# Fitting a minibinder to shikimate kinase

The surface covered by this binder, on shikimate kinase from Xanthomonadaceae, was made of two helical stretches, a short strand and nearby loops, with hydrophobic side chains scattered among charged ones. An 86-residue minibinder met it with three strands. All structures here were modeled, and every statement about binding is a prediction drawn from those models rather than a measurement.

The target sequence: MAESIVVYGPMASGKSLNAEAICQAYGLKRVVELDERLQRKGEDWQLSQNDVVMLTNDQALAERTAQRMRVKTVAITEARLRVGAAWRALR

The starting binder: SAEDYFNDLVDNYDFEAEFNISPAVAEVARAKLREILDKKKDEYAGKTVDPLAMGPNEDGDYYLLLFFNDGNKFVTMFLYAFPAPQ

This is the structural model for those sequences.
Amino acid sequence: MAESIVVYGPMASGKSLNAEAICQAYGLKRVVELDERLQRKGEDWQLSQNDVVMLTNDQALAERTAQRMRVKTVAITEARLRVGAAWRALR
Amino acid sequence: SAEDYFNDLVDNYDFEAEFNISPAVAEVARAKLREILDKKKDEYAGKTVDPLAMGPNEDGDYYLLLFFNDGNKFVTMFLYAFPAPQ
């Protein structure tokens, strides 16, 4: 098990395209799109402190979520460096 | 008790200061927090609740997120959206 992270970066920064590569680079297993979840109203849903890459365009949301979940944030530029050669660029 | 904890949280949480939102938005967030906790007090007895209000988004909506935590390795999140008060 590895500690979950919250990855943030602007729209069109390659977060979703590279979500699987980021999982591999950090030894994580699943992706949760936080911004998509914000559109689902009135539902309980759970986040794990382990094995999850959480993605958001919003740095403030990333920081507040990570604080409450006791996990780390990662800027997309840092994630890209960790992924290295496997990184897929947007067209 | 869980009810005492939830009532104290609803009455005393400083939404304006914590989230830099207007008194009108804070009043709606507090009302929503009370509504949610009244419905969930039995289910989530013994959990701590950490509110997060955010907004407005591009559509002018605000969100209240609730993080429920009992010290385990997961967090339950409950999301409510509301329009900006007039």
């Amino acid at each position: 098990m590895a500690e979950s992270i919250v990855v943030y970066g602007p729209m069109a920064s390659g977060k979703s395209l590279n979500a699987e590569a980021i999982c591999q680079a950090y030894g994580l297993k699943r992706v949760v799109e936080l911004d998509e979840r914000l559109q689902r109203k009135g539902e309980d849903w759970q986040l794990s402190q382990n094995d999850v890459v959480m993605l958001t365009n919003d740095q403030a949301l990333a920081e507040r979520t990570a604080q409450r979940m006791r996990v780390k944030t990662v800027a997309i530029t840092e994630a890209r460096l960790r992924v290295g050669a496997a990184w897929r660029a947007l067209r | 008790s869980a009810e005492d904890y939830f009532n104290d949280l609803v009455d005393n949480y400083d939404f304006e200061a914590e989230f830099n939102i207007s008194p009108a938005v804070a009043e709606v967030a507090r009302a929503k927090l009370r509504e949610i906790l009244d419905k969930k007090k039995d289910e989530y007895a013994g959990k701590t609740v950490d509110p997060l209000a955010m907004g407005p988004n591009e559509d002018g909506d605000y969100y209240l997120l609730l993080f429920f935590n009992d010290g385990n390795k997961f967090v339950t999140m409950f999301l409510y959206a509301f329009p900006a008060p007039q």

Each candidate was built from, and compared with, the parent sequence, the best design at that point. Residues belong to the binder unless marked as the target's.

## Strands 2 and 3

The first candidate carried F78L, and predicted affinity held about level. On strand 3, leucine rested against target D44 just as phenylalanine had, suggesting that this contact did not need a ring. The swap was not kept.

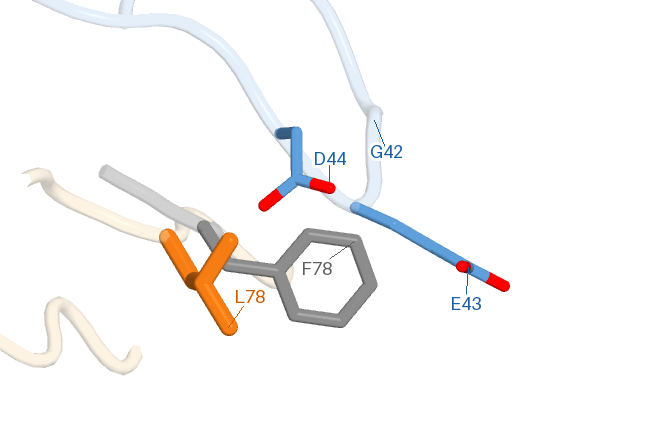
F78L near target G42, E43 and D44, with the old side chain gray, the new one orange and the target's residues blue. Each close-up shows one of several predicted models, with close polar atoms joined by dashes; the description keeps to bonds found in a majority of the models.

With F67Y and A81I, predicted affinity fell. The strand 2 tyrosine kept target R68 and added target M69, while the strand 3 isoleucine stayed against target K41. Elsewhere, T76 and Y80 lost their contacts with target Q46 and G42. Extra bulk may have shifted strand 3, though neither swap was tested alone, and both were dropped.

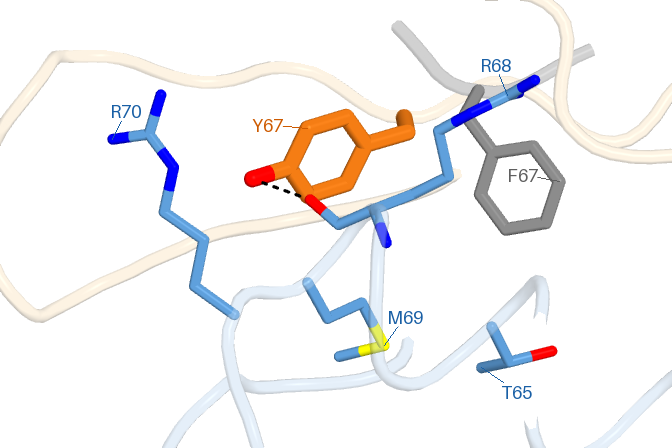
F67Y beside target T65, R68, M69 and R70.

Y63S with A81D brought a large predicted loss. Y63 had leaned on target L38, and A81 on target K41, but the new binder could not be placed reliably. Stripping an aromatic cover from a leucine is one plausible cost. The parent sequence stood.

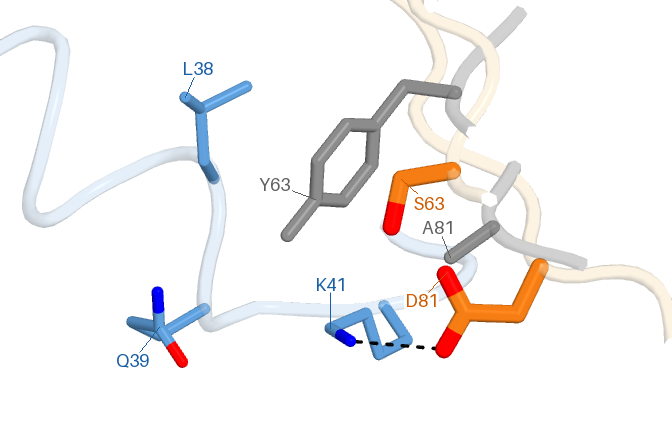
A81D and Y63S with target L38, Q39 and K41.

The candidate pairing F67D with F78L was predicted to bind worse and was set aside. Its position on the target was uncertain. Because F78L alone had changed little, suspicion falls on F67D: aspartate could attract target R68, but would offer little of the broad surface that phenylalanine had laid against it.

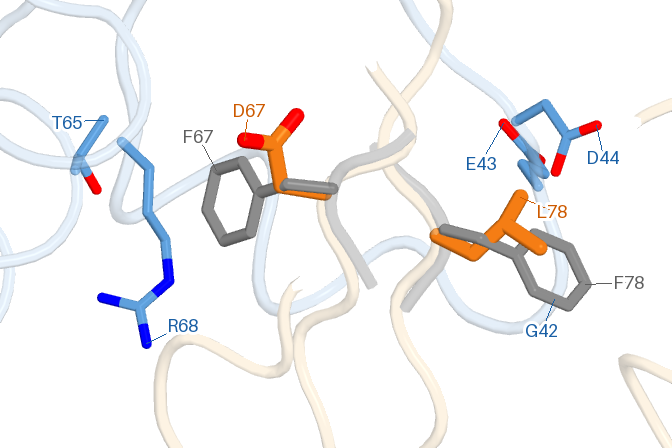
F78L and F67D laid onto the earlier pose, near target D44, T65 and R68.

## The outer strands and their surroundings

Predicted affinity decreased sharply with E43A, P51E and M77L, and none was retained. E43, in helix 3, had lacked a steady partner. P51 had made a backbone hydrogen bond to target R68, and M77 had nestled against target W45 and L47. No dependable binding arrangement emerged, and the three effects could not be separated.

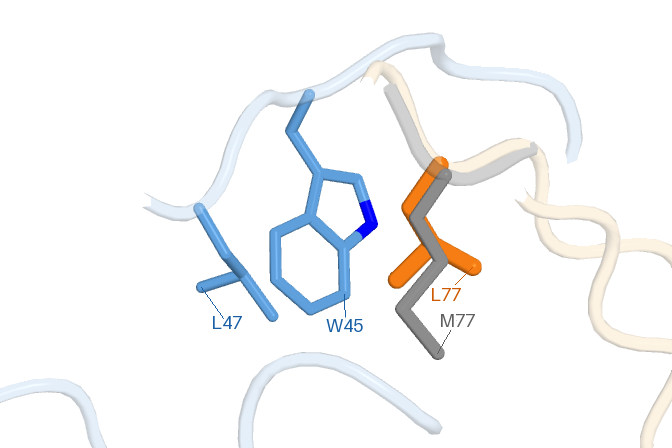
M77L overlaid on the earlier pose, with target W45 and L47.

With S22D and T76S, predicted affinity rose, and this became the parent sequence. Loop position 22 had no lasting target contact before or after. Position 76 shed a methyl group and moved from target Q46 to S48, while M54 gained target A60 and R64. The smaller side chain may have let the sheet settle differently, but the credit belongs to the pair.

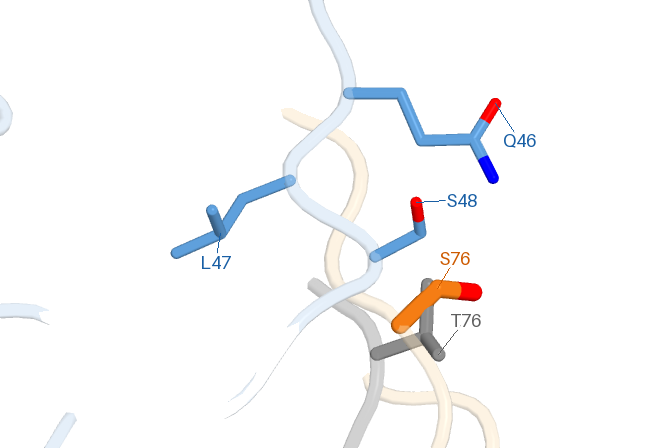
T76S near target Q46, L47 and S48, with the old binder laid onto the new pose.

## Around target R68 and R70

N69D, on strand 2, was expected to be a much weaker binder and was discarded. Its hydrogen bond to target R70 became a salt bridge. Meanwhile, Y44 lost its hydrogen bond to target Q46, S76 gained one, and K40 replaced K32 opposite target D44. These exchanges do not clearly explain the loss, but a new charge pair was evidently no guarantee of improvement.

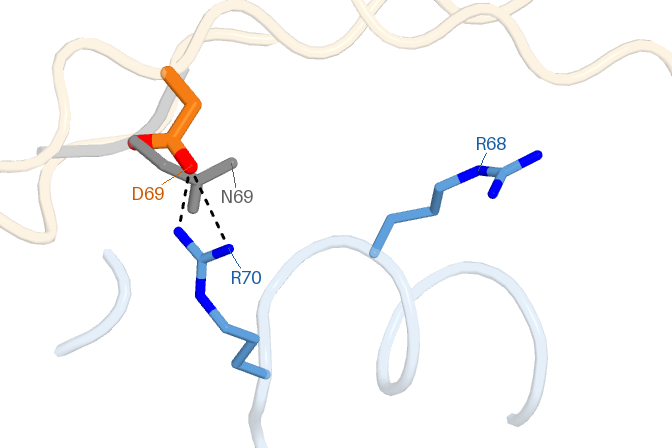
N69D with target R68 and R70.

P51T alone sent predicted affinity steeply down, so proline stayed. The backbone at this strand 1 position had bonded to target R68, and the variant had no trustworthy placement. Proline restricts backbone shape and may have held that bond ready, which would also fit the earlier candidate containing P51E.

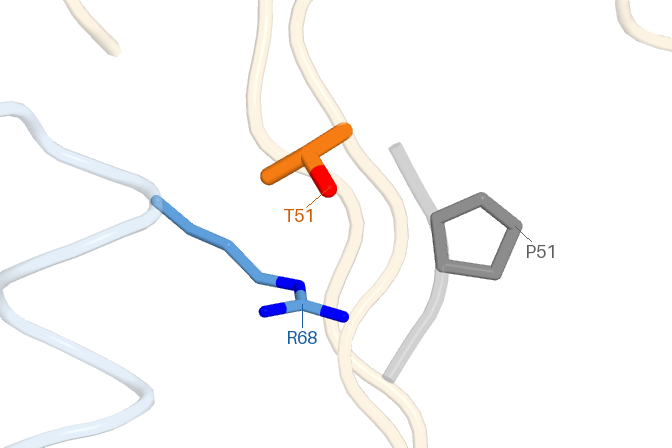
P51T set onto the earlier pose beside target R68.

Next came L52I, L65K and F74M, predicted to bind far worse and not adopted. L52 had lain against target R64 and R68, F74 had touched target M69, and L65 had only grazed target L61 and T65. The new contacts were unresolved, though a lysine facing this arginine-rich helix could have been repelled.

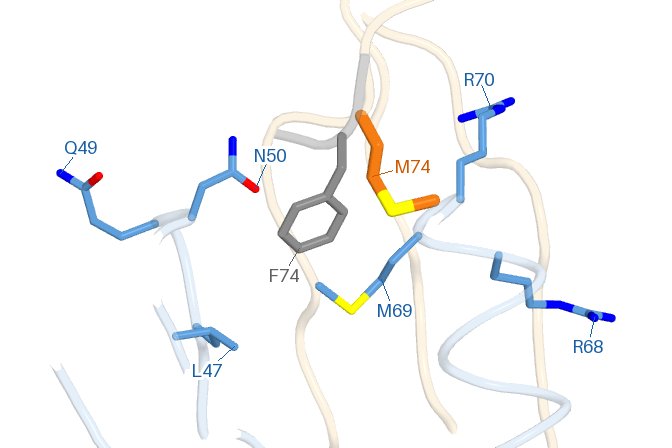
F74M on the earlier pose, with target residues including N50, M69 and R70.

## Across the face of the sheet

M54F, S76D and L79I produced a large predicted loss, leaving the parent sequence unchanged. M54 had covered target A60, L61 and R64, and S76 had met target S48. L79 had touched target L38 and W45, pairing backbones with the latter. Altered shapes or the added charge could have spoiled this fit, but the model was too uncertain to say.

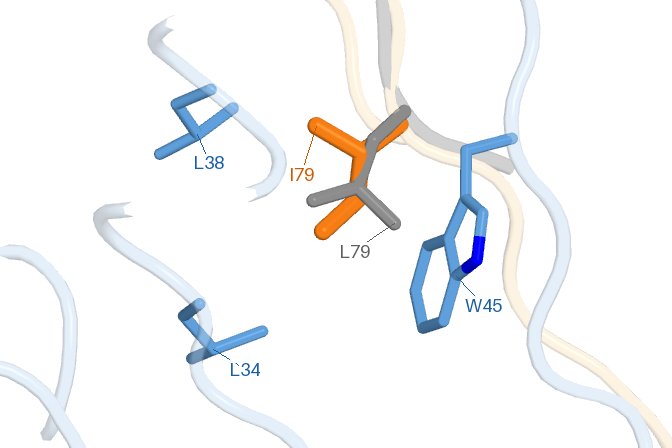
L79I placed on the earlier pose, among target L34, L38 and W45.

For N69G, F78L and L79E, predicted affinity fell a long way, and the swaps were abandoned. No clear docking resulted. Glycine removed the side chain at a position that had bonded to target R70, and glutamate put charge where leucine had met hydrophobic target L38 and W45. Either seems a likelier cause than F78L, which had been tolerated earlier.

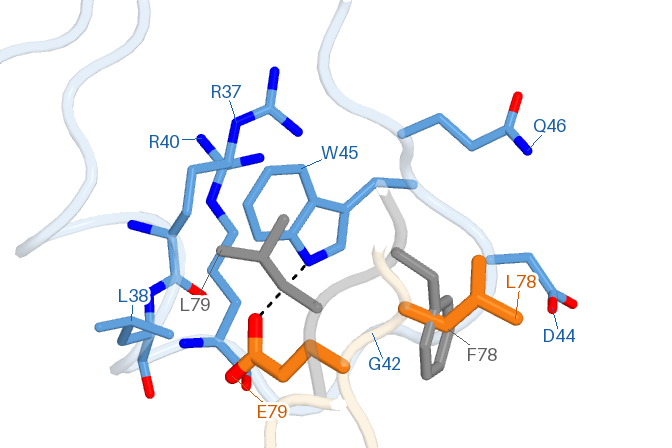
L79E and F78L near target R37, L38, D44 and W45.

The combination of F19Q, L52K and F78I was expected to be a far weaker binder and went no further. F19, in helix 2, had brushed target R64 and R68, L52 had pressed against both, and F78 had met target D44. Lysine beside two arginines could be unfavorable, although no reliable structure showed it.

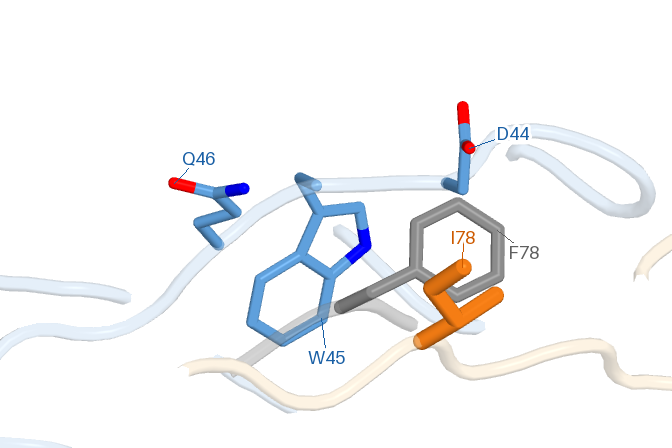
F78I alongside target D44, W45 and Q46.

Y44H, D50P and K73R greatly decreased predicted affinity and were rejected. Y44 had hydrogen-bonded to target Q46, D50 had formed a salt bridge with target R68, and K73 had no regular partner. The variant's placement was doubtful. Proline would remove the charge at position 50 and might distort strand 1, but its share of the loss is unknown.

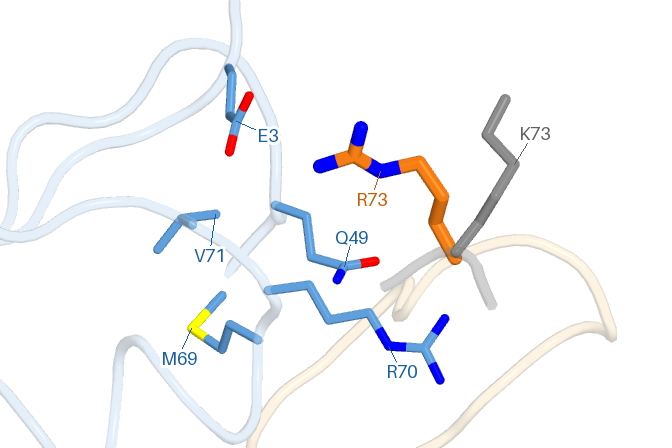
K73R with target residues including Q49, M69 and R70.

With F19D, F67I and L79M, the binder was predicted to bind much worse, and the parent sequence remained. F67 had spanned target T65, R68 and M69, L79 had sat on target L38 and W45, and F19 had skimmed the target's helix. No convincing complex was found. Hydrophobic replacements may still have lacked the necessary shape, or the new charge at 19 may have disturbed the fold.

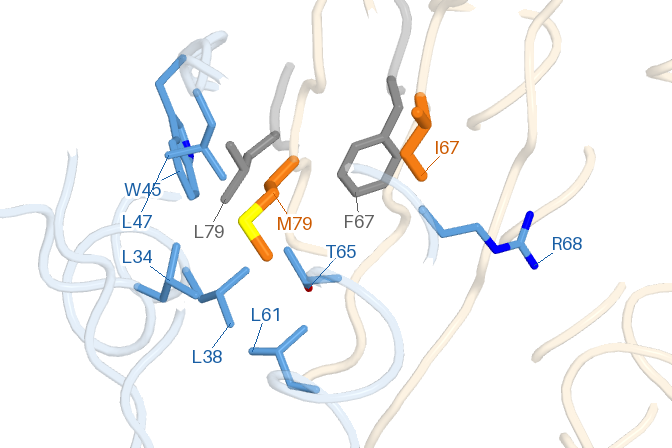
L79M and F67I near target L38, W45, T65 and R68.

## Behind the interface and at its rim

L66V increased predicted affinity and entered the parent sequence. Neither side chain at this strand 2 position steadily touched the target, yet N72 gained contact with target R70, and F74 with target N50. Valine favors strand conformations, so the benefit may have come indirectly through the sheet.

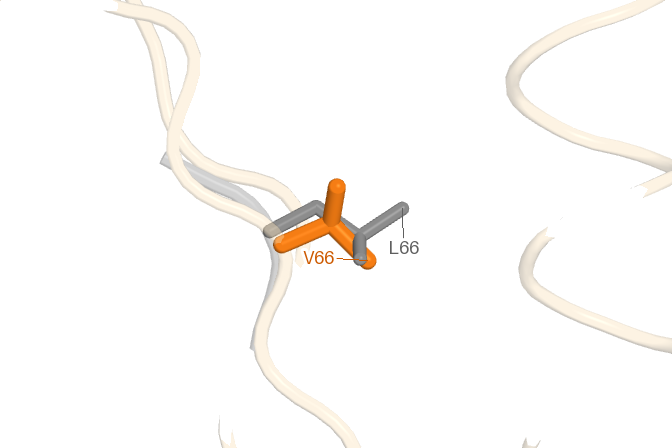
L66V, with no target residue near enough to be drawn.

A17G, L33M and N72D gave a predicted gain and were carried forward together. Positions 17 and 33, in helices 2 and 3, remained without steady target contacts. In its loop, D72 touched target R70 more lightly than asparagine had. Its charge might suit that arginine, but the contacts leave the gain unexplained.

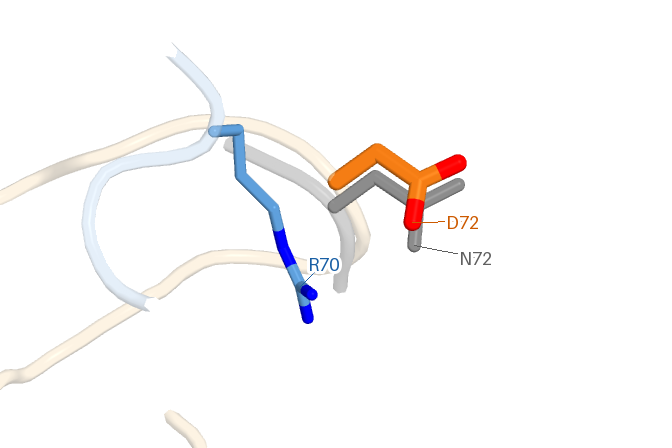
N72D next to target R70.

## The whole interface

The best design combined A17G, S22D, L33M, L66V, N72D and T76S, and was predicted to bind far better than the start, with a confidently modeled interface.

Its sequence: SAEDYFNDLVDNYDFEGEFNIDPAVAEVARAKMREILDKKKDEYAGKTVDPLAMGPNEDGDYYLLVFFNDGDKFVSMFLYAFPAPQ

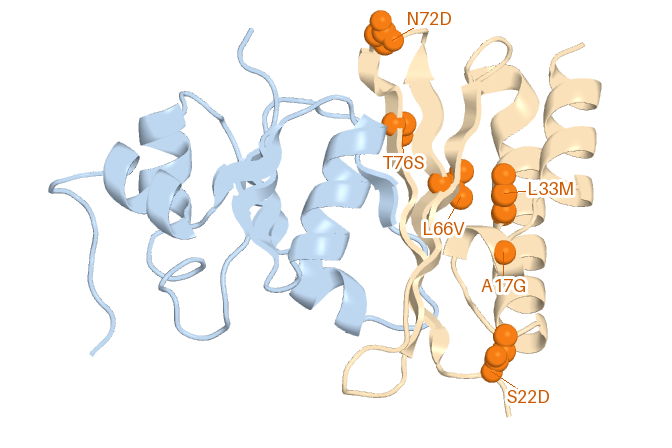
The final complex, with the target pale blue, the binder pale orange and side chains changed from the start as orange spheres.

So what did this target want? Along the target helix bearing R64 and R68, the predictions favored acidic D50, proline at 51, hydrophobic L52 and M54, and aromatic F67, with neutral asparagine nearby at 69. Along the target strand, they favored hydrophobic M77 and L79, whose backbones paired with target L47 and W45, and a small serine at 76, hydrogen-bonded to target Q46 and S48. Aromatic Y63 and small A81 covered target L38, while position 78 tolerated leucine.

The clearest swaps to avoid were P51T and N69D, each tested alone. Candidates that put charge at hydrophobic positions 52, 65, 67, 79 or 81 also lost predicted affinity, though always alongside other swaps. Overall, the predictions favored preserving the central hydrophobic face and making modest changes at its rim and behind it.